Student: The target is a bacterial antibiotic biosynthesis monooxygenase: MTFWSMLTTKVDADAAASTIDVFVKRRCIEESAETIPGFRHGQLLQSTEDPGVLCVLCSWDDKASYQQWLDSPLRAAQFPDLQGINASDLVTGMFETVHDVAKP

The starting minibinder is: SREERRLIAALKRLERAARRLARKHRSKKFRELAKWIRFYRREFERGELSIAGTRAVLEVLREFFEKLKEEQRRAE

Modelled complex:
Amino acid sequence: MTFWSMLTTKVDADAAASTIDVFVKRRCIEESAETIPGFRHGQLLQSTEDPGVLCVLCSWDDKASYQQWLDSPLRAAQFPDLQGINASDLVTGMFETVHDVAKP
Amino acid sequence: SREERRLIAALKRLERAARRLARKHRSKKFRELAKWIRFYRREFERGELSIAGTRAVLEVLREFFEKLKEEQRRAE
Repeated sequence: MTFWSMLTTKVDADAAASTIDVFVKRRCIEESAETIPGFRHGQLLQSTEDPGVLCVLCSWDDKASYQQWLDSPLRAAQFPDLQGINASDLVTGMFETVHDVAKP
Repeated sequence: SREERRLIAALKRLERAARRLARKHRSKKFRELAKWIRFYRREFERGELSIAGTRAVLEVLREFFEKLKEEQRRAE
């Protein structure tokens, strides 16, 4: 049973490229992958309709694995290195896979 | 619990202080910090952060708050 986390925010469209660069260079997703055994996959997504809309989409073995990341001091330490990004309020989502189809 | 209430109160006080300084100095950095404090406080209120995790986050937020105050003071 796959658990999913989704974190969405919006920045000014002209700041999207620099925001992506800061996030990627800070290795925010890589750090969770390296430290949480139940991490599966993670992506930073950019909306094709509004380039200022960014989304971190990750999958985990279970909710407890995501909980380990939420509680990690390493996660807490990321925020100061992301300062200067003029982002809107973060919107979180959590999901479980209830139907799964893979192309053969 | 008493510890949960103390942590929520501490996060609320820090958020208010950051918002006040954001307005006083017209500071995007303090505004963003206030948004992050609120985000973590809500995670704790929803049961998503543990007490230990929230203590760790609070210390990081406090350290950064003091860093921003020092940067603001030097800019004045």

All structures and binding outcomes here are computed by a prediction model rather than measured.

What does the binder substitution S50D do?

Tutor: Predicted affinity decreases sharply. In the binder's loop, S50 hydrogen-bonds to target D71 through both backbone and side chain. With aspartate, no reliable complex is predicted, plausibly because a hydrogen-bond donor gives way to a negative charge facing another.

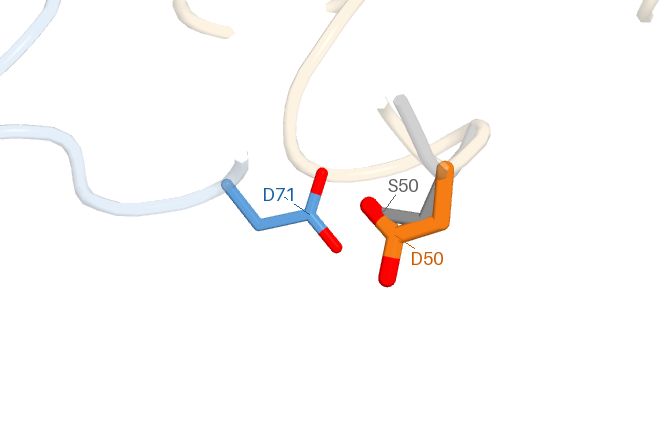
S50D is overlaid on the starting pose near target D71, with the old side chain gray, the new one orange and the target blue. Throughout, dashed lines are the polar contacts of just the one model drawn; some don't hold up in repeat predictions, and the text doesn't count them.

Student: What about E43L, in the binder's second helix?

Tutor: This candidate ranks far lower. E43 forms a salt bridge with target R75, whereas the leucine version has no dependable placement. A hydrocarbon side chain cannot pair with arginine's charge, which likely explains the loss.

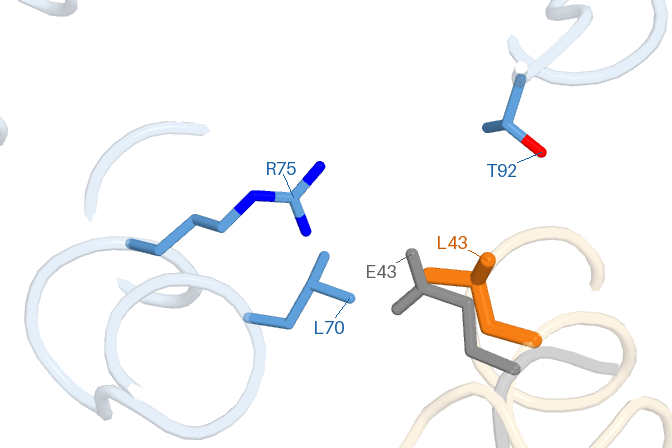
E43L is shown with target L70, R75 and T92.

Student: And W36F, in the same helix?

Tutor: It ranks about level with the parent sequence, our best so far, which we keep. Tryptophan rests against target F79 and L90, while phenylalanine reaches only F79. That contact with L90 appears dispensable.

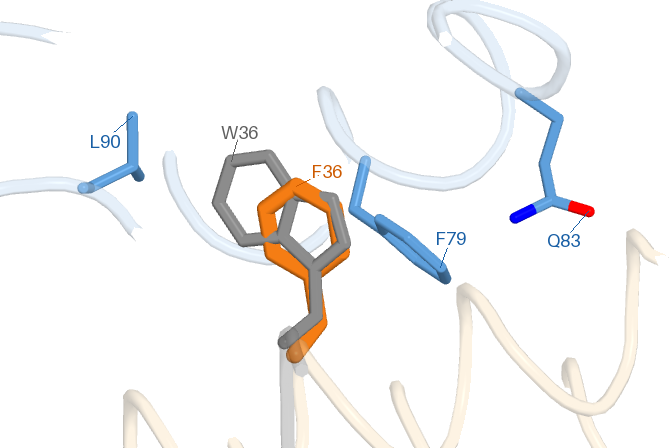
W36F is shown with target F79, Q83 and L90.

Student: Suppose E32Q and E43D come together.

Tutor: The pair is computed to be highly unfavorable. Binder position 32 only grazes the target around Q83, I85 and N86, before and after. D43 makes no stable contact, though binder A56 gains one with target P73. Aspartate may be too short to reach target R75, but the substitutions' effects aren't separated here.

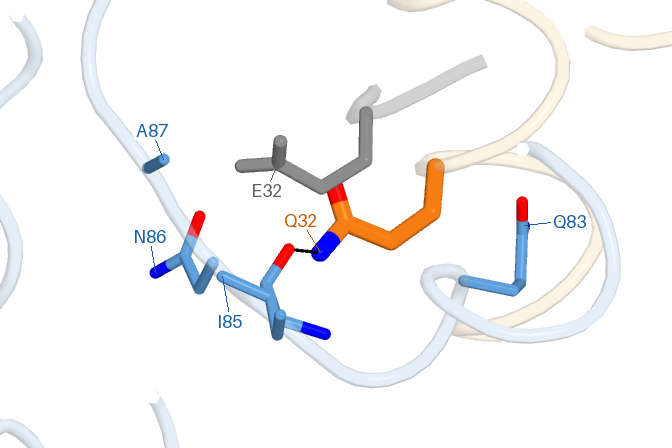
E32Q is shown with target Q83, I85, N86 and A87.

Student: How do K29T and F39M fare together?

Tutor: They underperform in silico. Binder position 29 just brushes target Q83 either way. F39 lies against target L7, L90 and T92, whereas methionine only skims R75 and L90. Binder W36 also loses L90, although Y40 and A56 gain contacts. A flat ring may fill this patch better than a flexible chain, but K29T could contribute too.

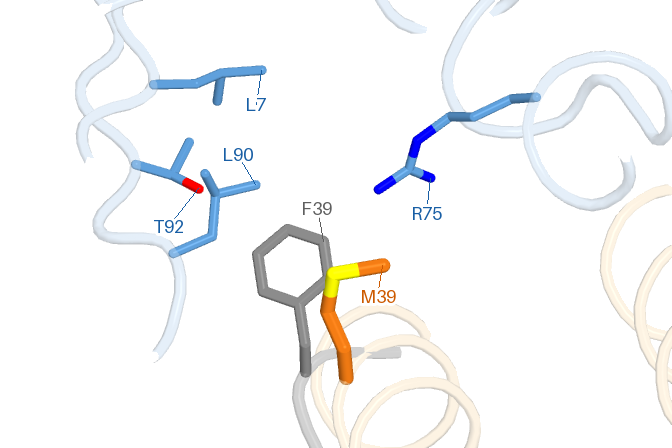
F39M is shown with target L7, R75, L90 and T92.

Student: What about W36I with L61F?

Tutor: Predicted affinity increases, and this becomes the parent sequence. I36 keeps target F79 but gives up L90. In the third helix, F61 touches target A76 as well as the F79 that leucine reached. Binder Y40 gains hydrogen bonds to target R75 and the A76 backbone, while binder E48 loses its bond to Q67. The nonpolar surfaces may fit together better, though neither substitution can take sole credit.

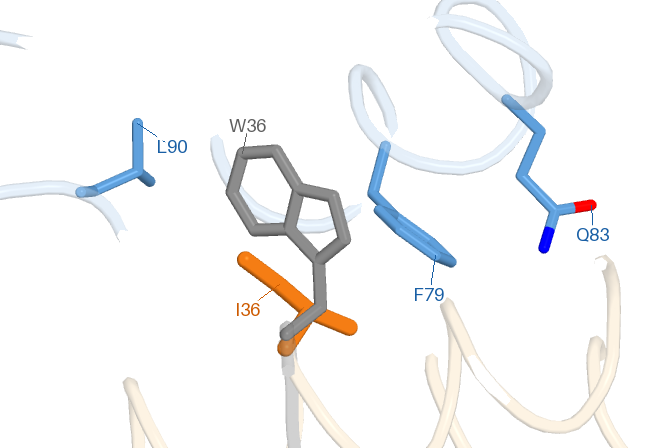
W36I is shown with target F79, Q83 and L90.

Student: What happens with S50L?

Tutor: It is expected to be a much weaker binder. Serine's hydrogen bonds to target D71 give way to an uncertain pose. Leucine adds no charge, so the missing hydroxyl or added bulk seems harmful enough.

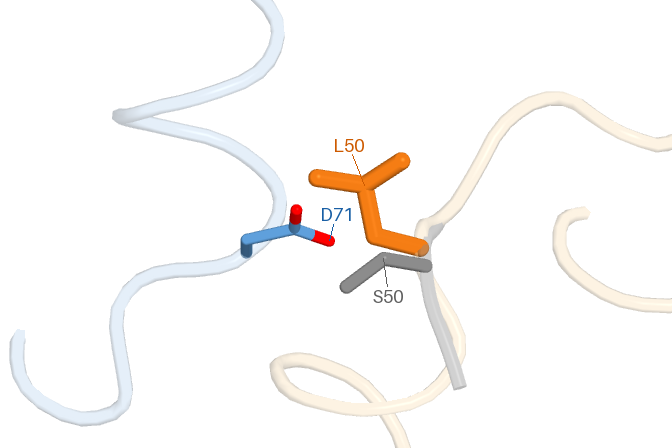
S50L is overlaid on the parent's pose near target D71.

Student: And A56K, in the third helix?

Tutor: It outperforms the parent in silico and is carried forward. Alanine and lysine both contact target P73. Lysine's longer chain might cover the proline ring better, but the contacts don't establish why it helps.

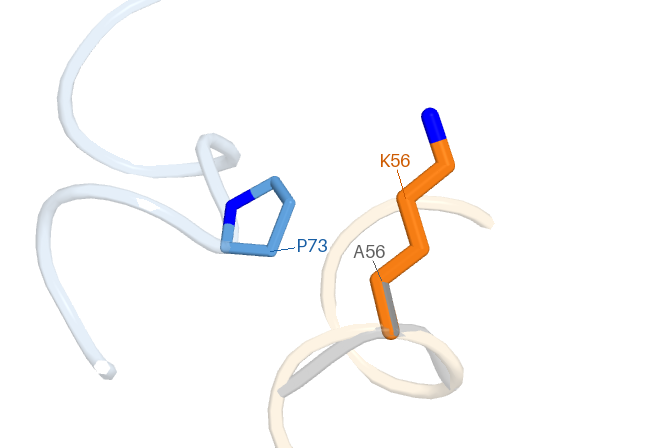
A56K is shown with target P73.

Student: What does G53L do in that helix?

Tutor: The candidate ranks far lower. Glycine makes only glancing contact with target D71, and with leucine the model cannot settle on a complex. Probably the chains approach too closely here for a bulky side chain.

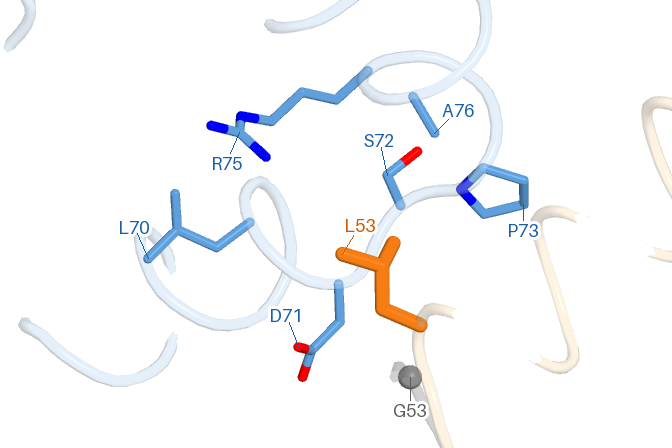
G53L is shown with target L70, D71, S72, P73, R75 and A76.

Student: How about E32A?

Tutor: Predicted affinity is essentially unchanged, so the parent stays. E32 now touches target F79 and hydrogen-bonds to the G84 backbone. Alanine keeps only the F79 contact, suggesting that the bond adds little.

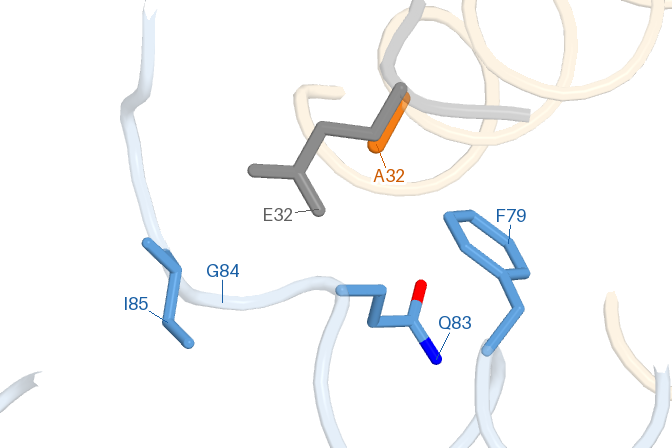
E32A is shown with target F79, Q83, G84 and I85.

Student: And K29R?

Tutor: It ranks about the same and isn't adopted. K29 lies against target Q83 and bonds to it through the binder's backbone. Arginine adds a side-chain hydrogen bond, which may gain little because water competes for the same groups.

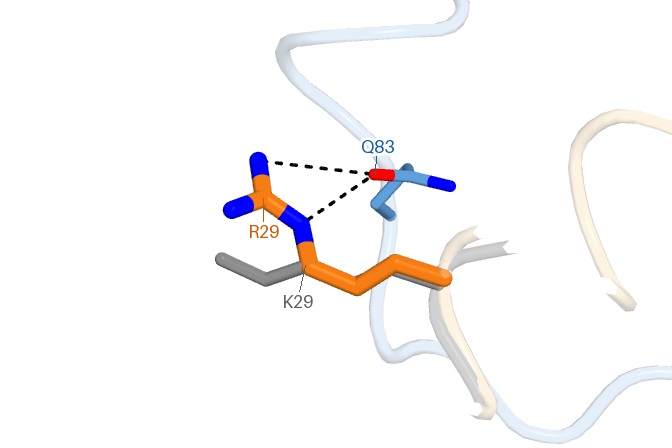
K29R is shown with target Q83.

Student: What comes of E43K?

Tutor: It is computed to be strongly unfavorable. The salt bridge to target R75 gives way to no credible pose, and lysine would presumably repel arginine. Along with the leucine and aspartate candidates, this suggests that both negative charge and reach matter.

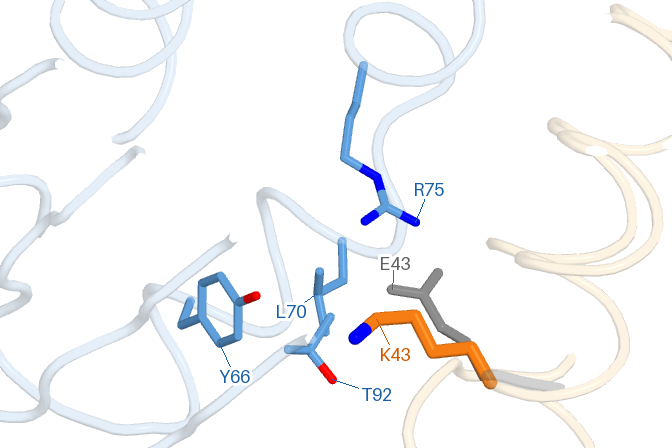
E43K is overlaid on the parent's pose near target Y66, L70, R75 and T92.

Student: What about L49H, in the loop?

Tutor: Predicted affinity decreases greatly. Histidine keeps leucine's contact with target L70 and even bonds to its backbone. However, binder E32 and L33 lose target F79, and binder Y40 loses its bond to R75, although F39 gains F79. The polar ring may suit L70 poorly and shift the binder.

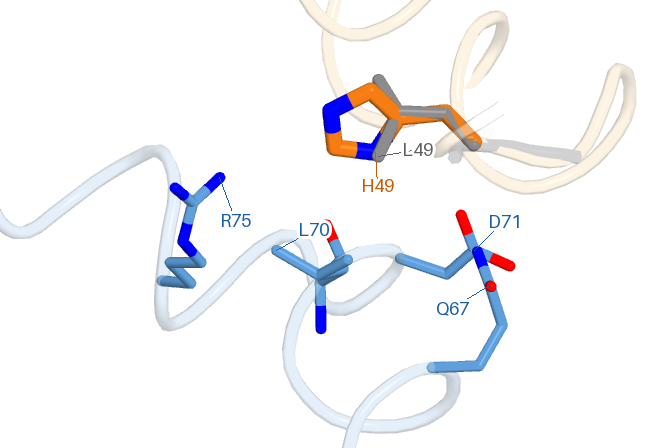
L49H is shown with target Q67, L70, D71 and R75.

Student: And K56P?

Tutor: It underperforms badly in silico. Proline still touches target P73, as lysine does, but binder V60 loses that contact, and binder K29 and E32 lose hydrogen bonds to Q83 and G84. Proline lacks the backbone NH that helices use, so it may distort the third helix.

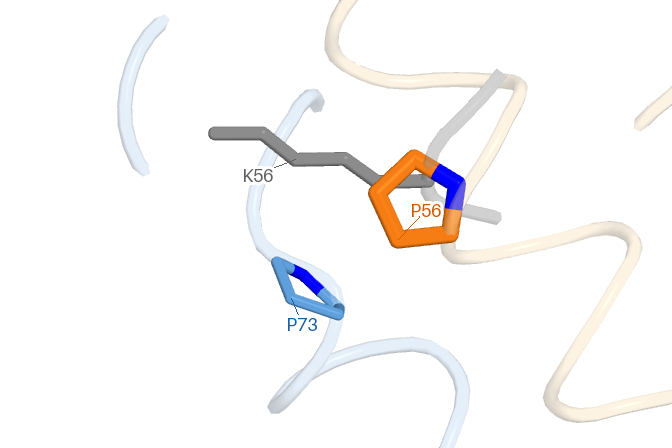
K56P is shown with target P73.

Student: How does E32K combined with I36T do?

Tutor: Expect a much weaker binder from the prediction. K32 trades target F79 and G84 for contact with P80 and bonds to the L82 and I85 backbones. T36 still touches F79, but binder L33 loses it and K29 loses Q83, while F39 and Y40 gain contacts. Threonine's polarity or lysine's new partners could be responsible.

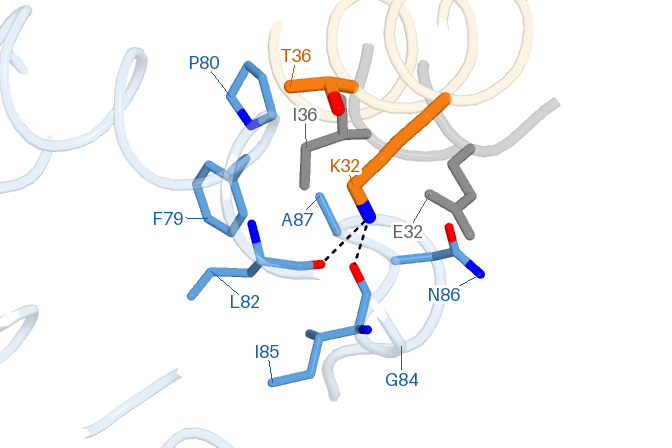
E32K and I36T are shown with target F79, P80, L82, G84, I85, N86 and A87.

Student: What does Y40W do in the second helix?

Tutor: It ranks far below the parent. Tyrosine sits against target R75 and A76 and hydrogen-bonds to R75, while tryptophan yields no trustworthy arrangement. Its larger double ring probably doesn't fit.

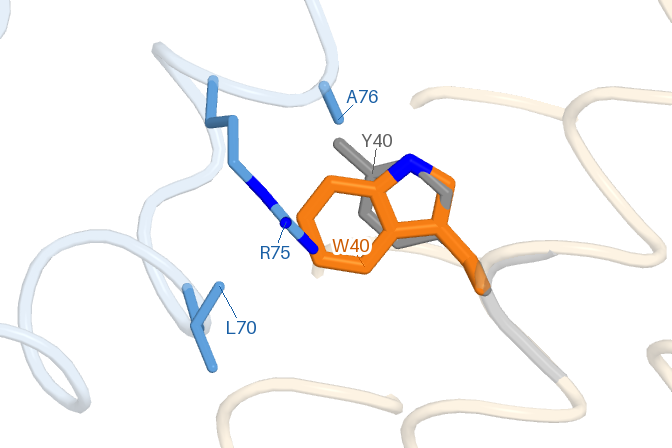
Y40W is overlaid on the parent's pose near target L70, R75 and A76.

Student: Suppose I36W and F61L restore those starting residues.

Tutor: Predicted affinity decreases. W36 adds target A87 and L90 to F79, and binder K35 gains a bond to N86. But L61 loses target A76, binder K29 loses Q83, and binder E32 loses F79. The I36 and F61 pair thus remains preferred with K56 present, despite tryptophan's wider reach.

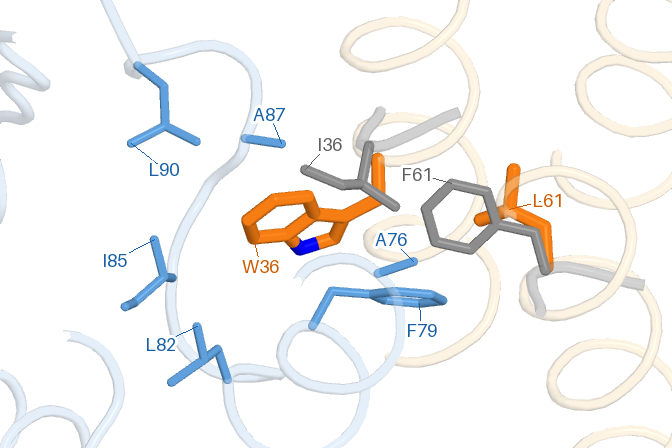
I36W and F61L are shown with target A76, F79, L82, I85, A87 and L90.

Student: And S50G?

Tutor: This candidate ranks much lower. Glycine keeps the backbone bond to target D71 but lacks serine's side-chain bond. Binder E32, L49 and V60 also lose target F79, L70 and P73, respectively. Since glycine adds neither bulk nor charge, the hydroxyl itself seems important, though a looser loop could also matter.

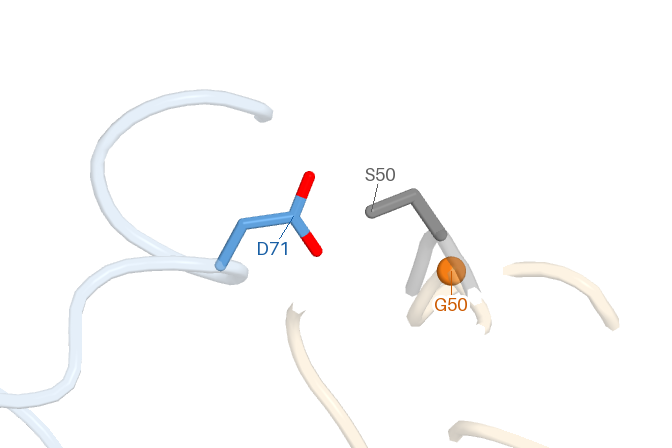
S50G is shown with target D71.

Student: What about Y40F?

Tutor: It is expected to be a stronger binder and becomes the parent sequence. Phenylalanine gives up the hydrogen bond to target R75, stays against R75 and A76, and adds F79. Binder I36 gains target P80 and F39 gains F79, while K29 loses Q83 and E32 loses F79. Without its hydroxyl, the ring may settle better into this largely nonpolar patch.

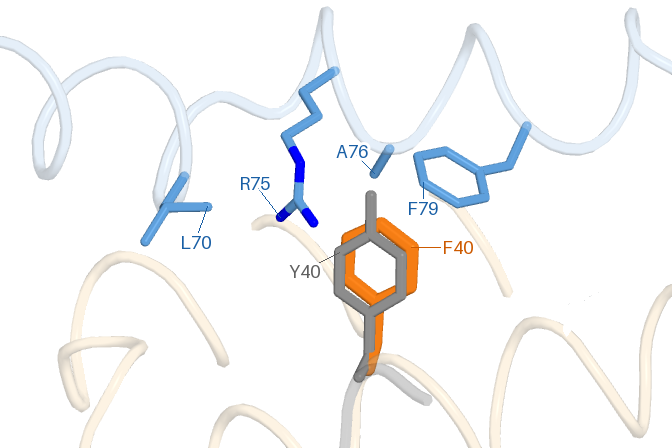
Y40F is shown with target L70, R75, A76 and F79.

Student: Which design is best overall?

Tutor: The one carrying W36I, Y40F, A56K and L61F, which ranks far higher than the start and has a confidently predicted interface: SREERRLIAALKRLERAARRLARKHRSKKFRELAKIIRFFRREFERGELSIAGTRKVLEVFREFFEKLKEEQRRAE

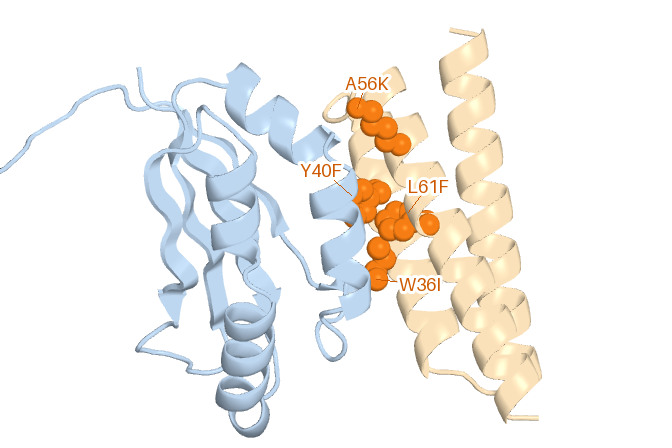
The final complex shows the target in pale blue, the binder in pale orange and the side chains that differ from the start as orange spheres.

Student: So what does this target want from a binder?

Tutor: The predictions favor precise polar anchors beside a snug nonpolar surface. The anchors are binder S50, whose hydroxyl and backbone bond to target D71, and binder E43, an acid long enough to reach R75.

For the surface, they favor binder I36 and F61 as a pair, and phenylalanine at 40 over tyrosine or tryptophan. With V57, V60 and F64, these cover target A76, A77, F79 and P80. Binder F39 meets F79, L90 and T92, L49 supplies a nonpolar partner for L70, and lysine is preferred at 56, against P73.

They argue against replacing either anchor, adding bulk at binder position 53, or placing histidine at 49 or proline at 56. Extra hydrogen bonds alone are a poor guide, as those from binder positions 29 and 32 bring little predicted benefit.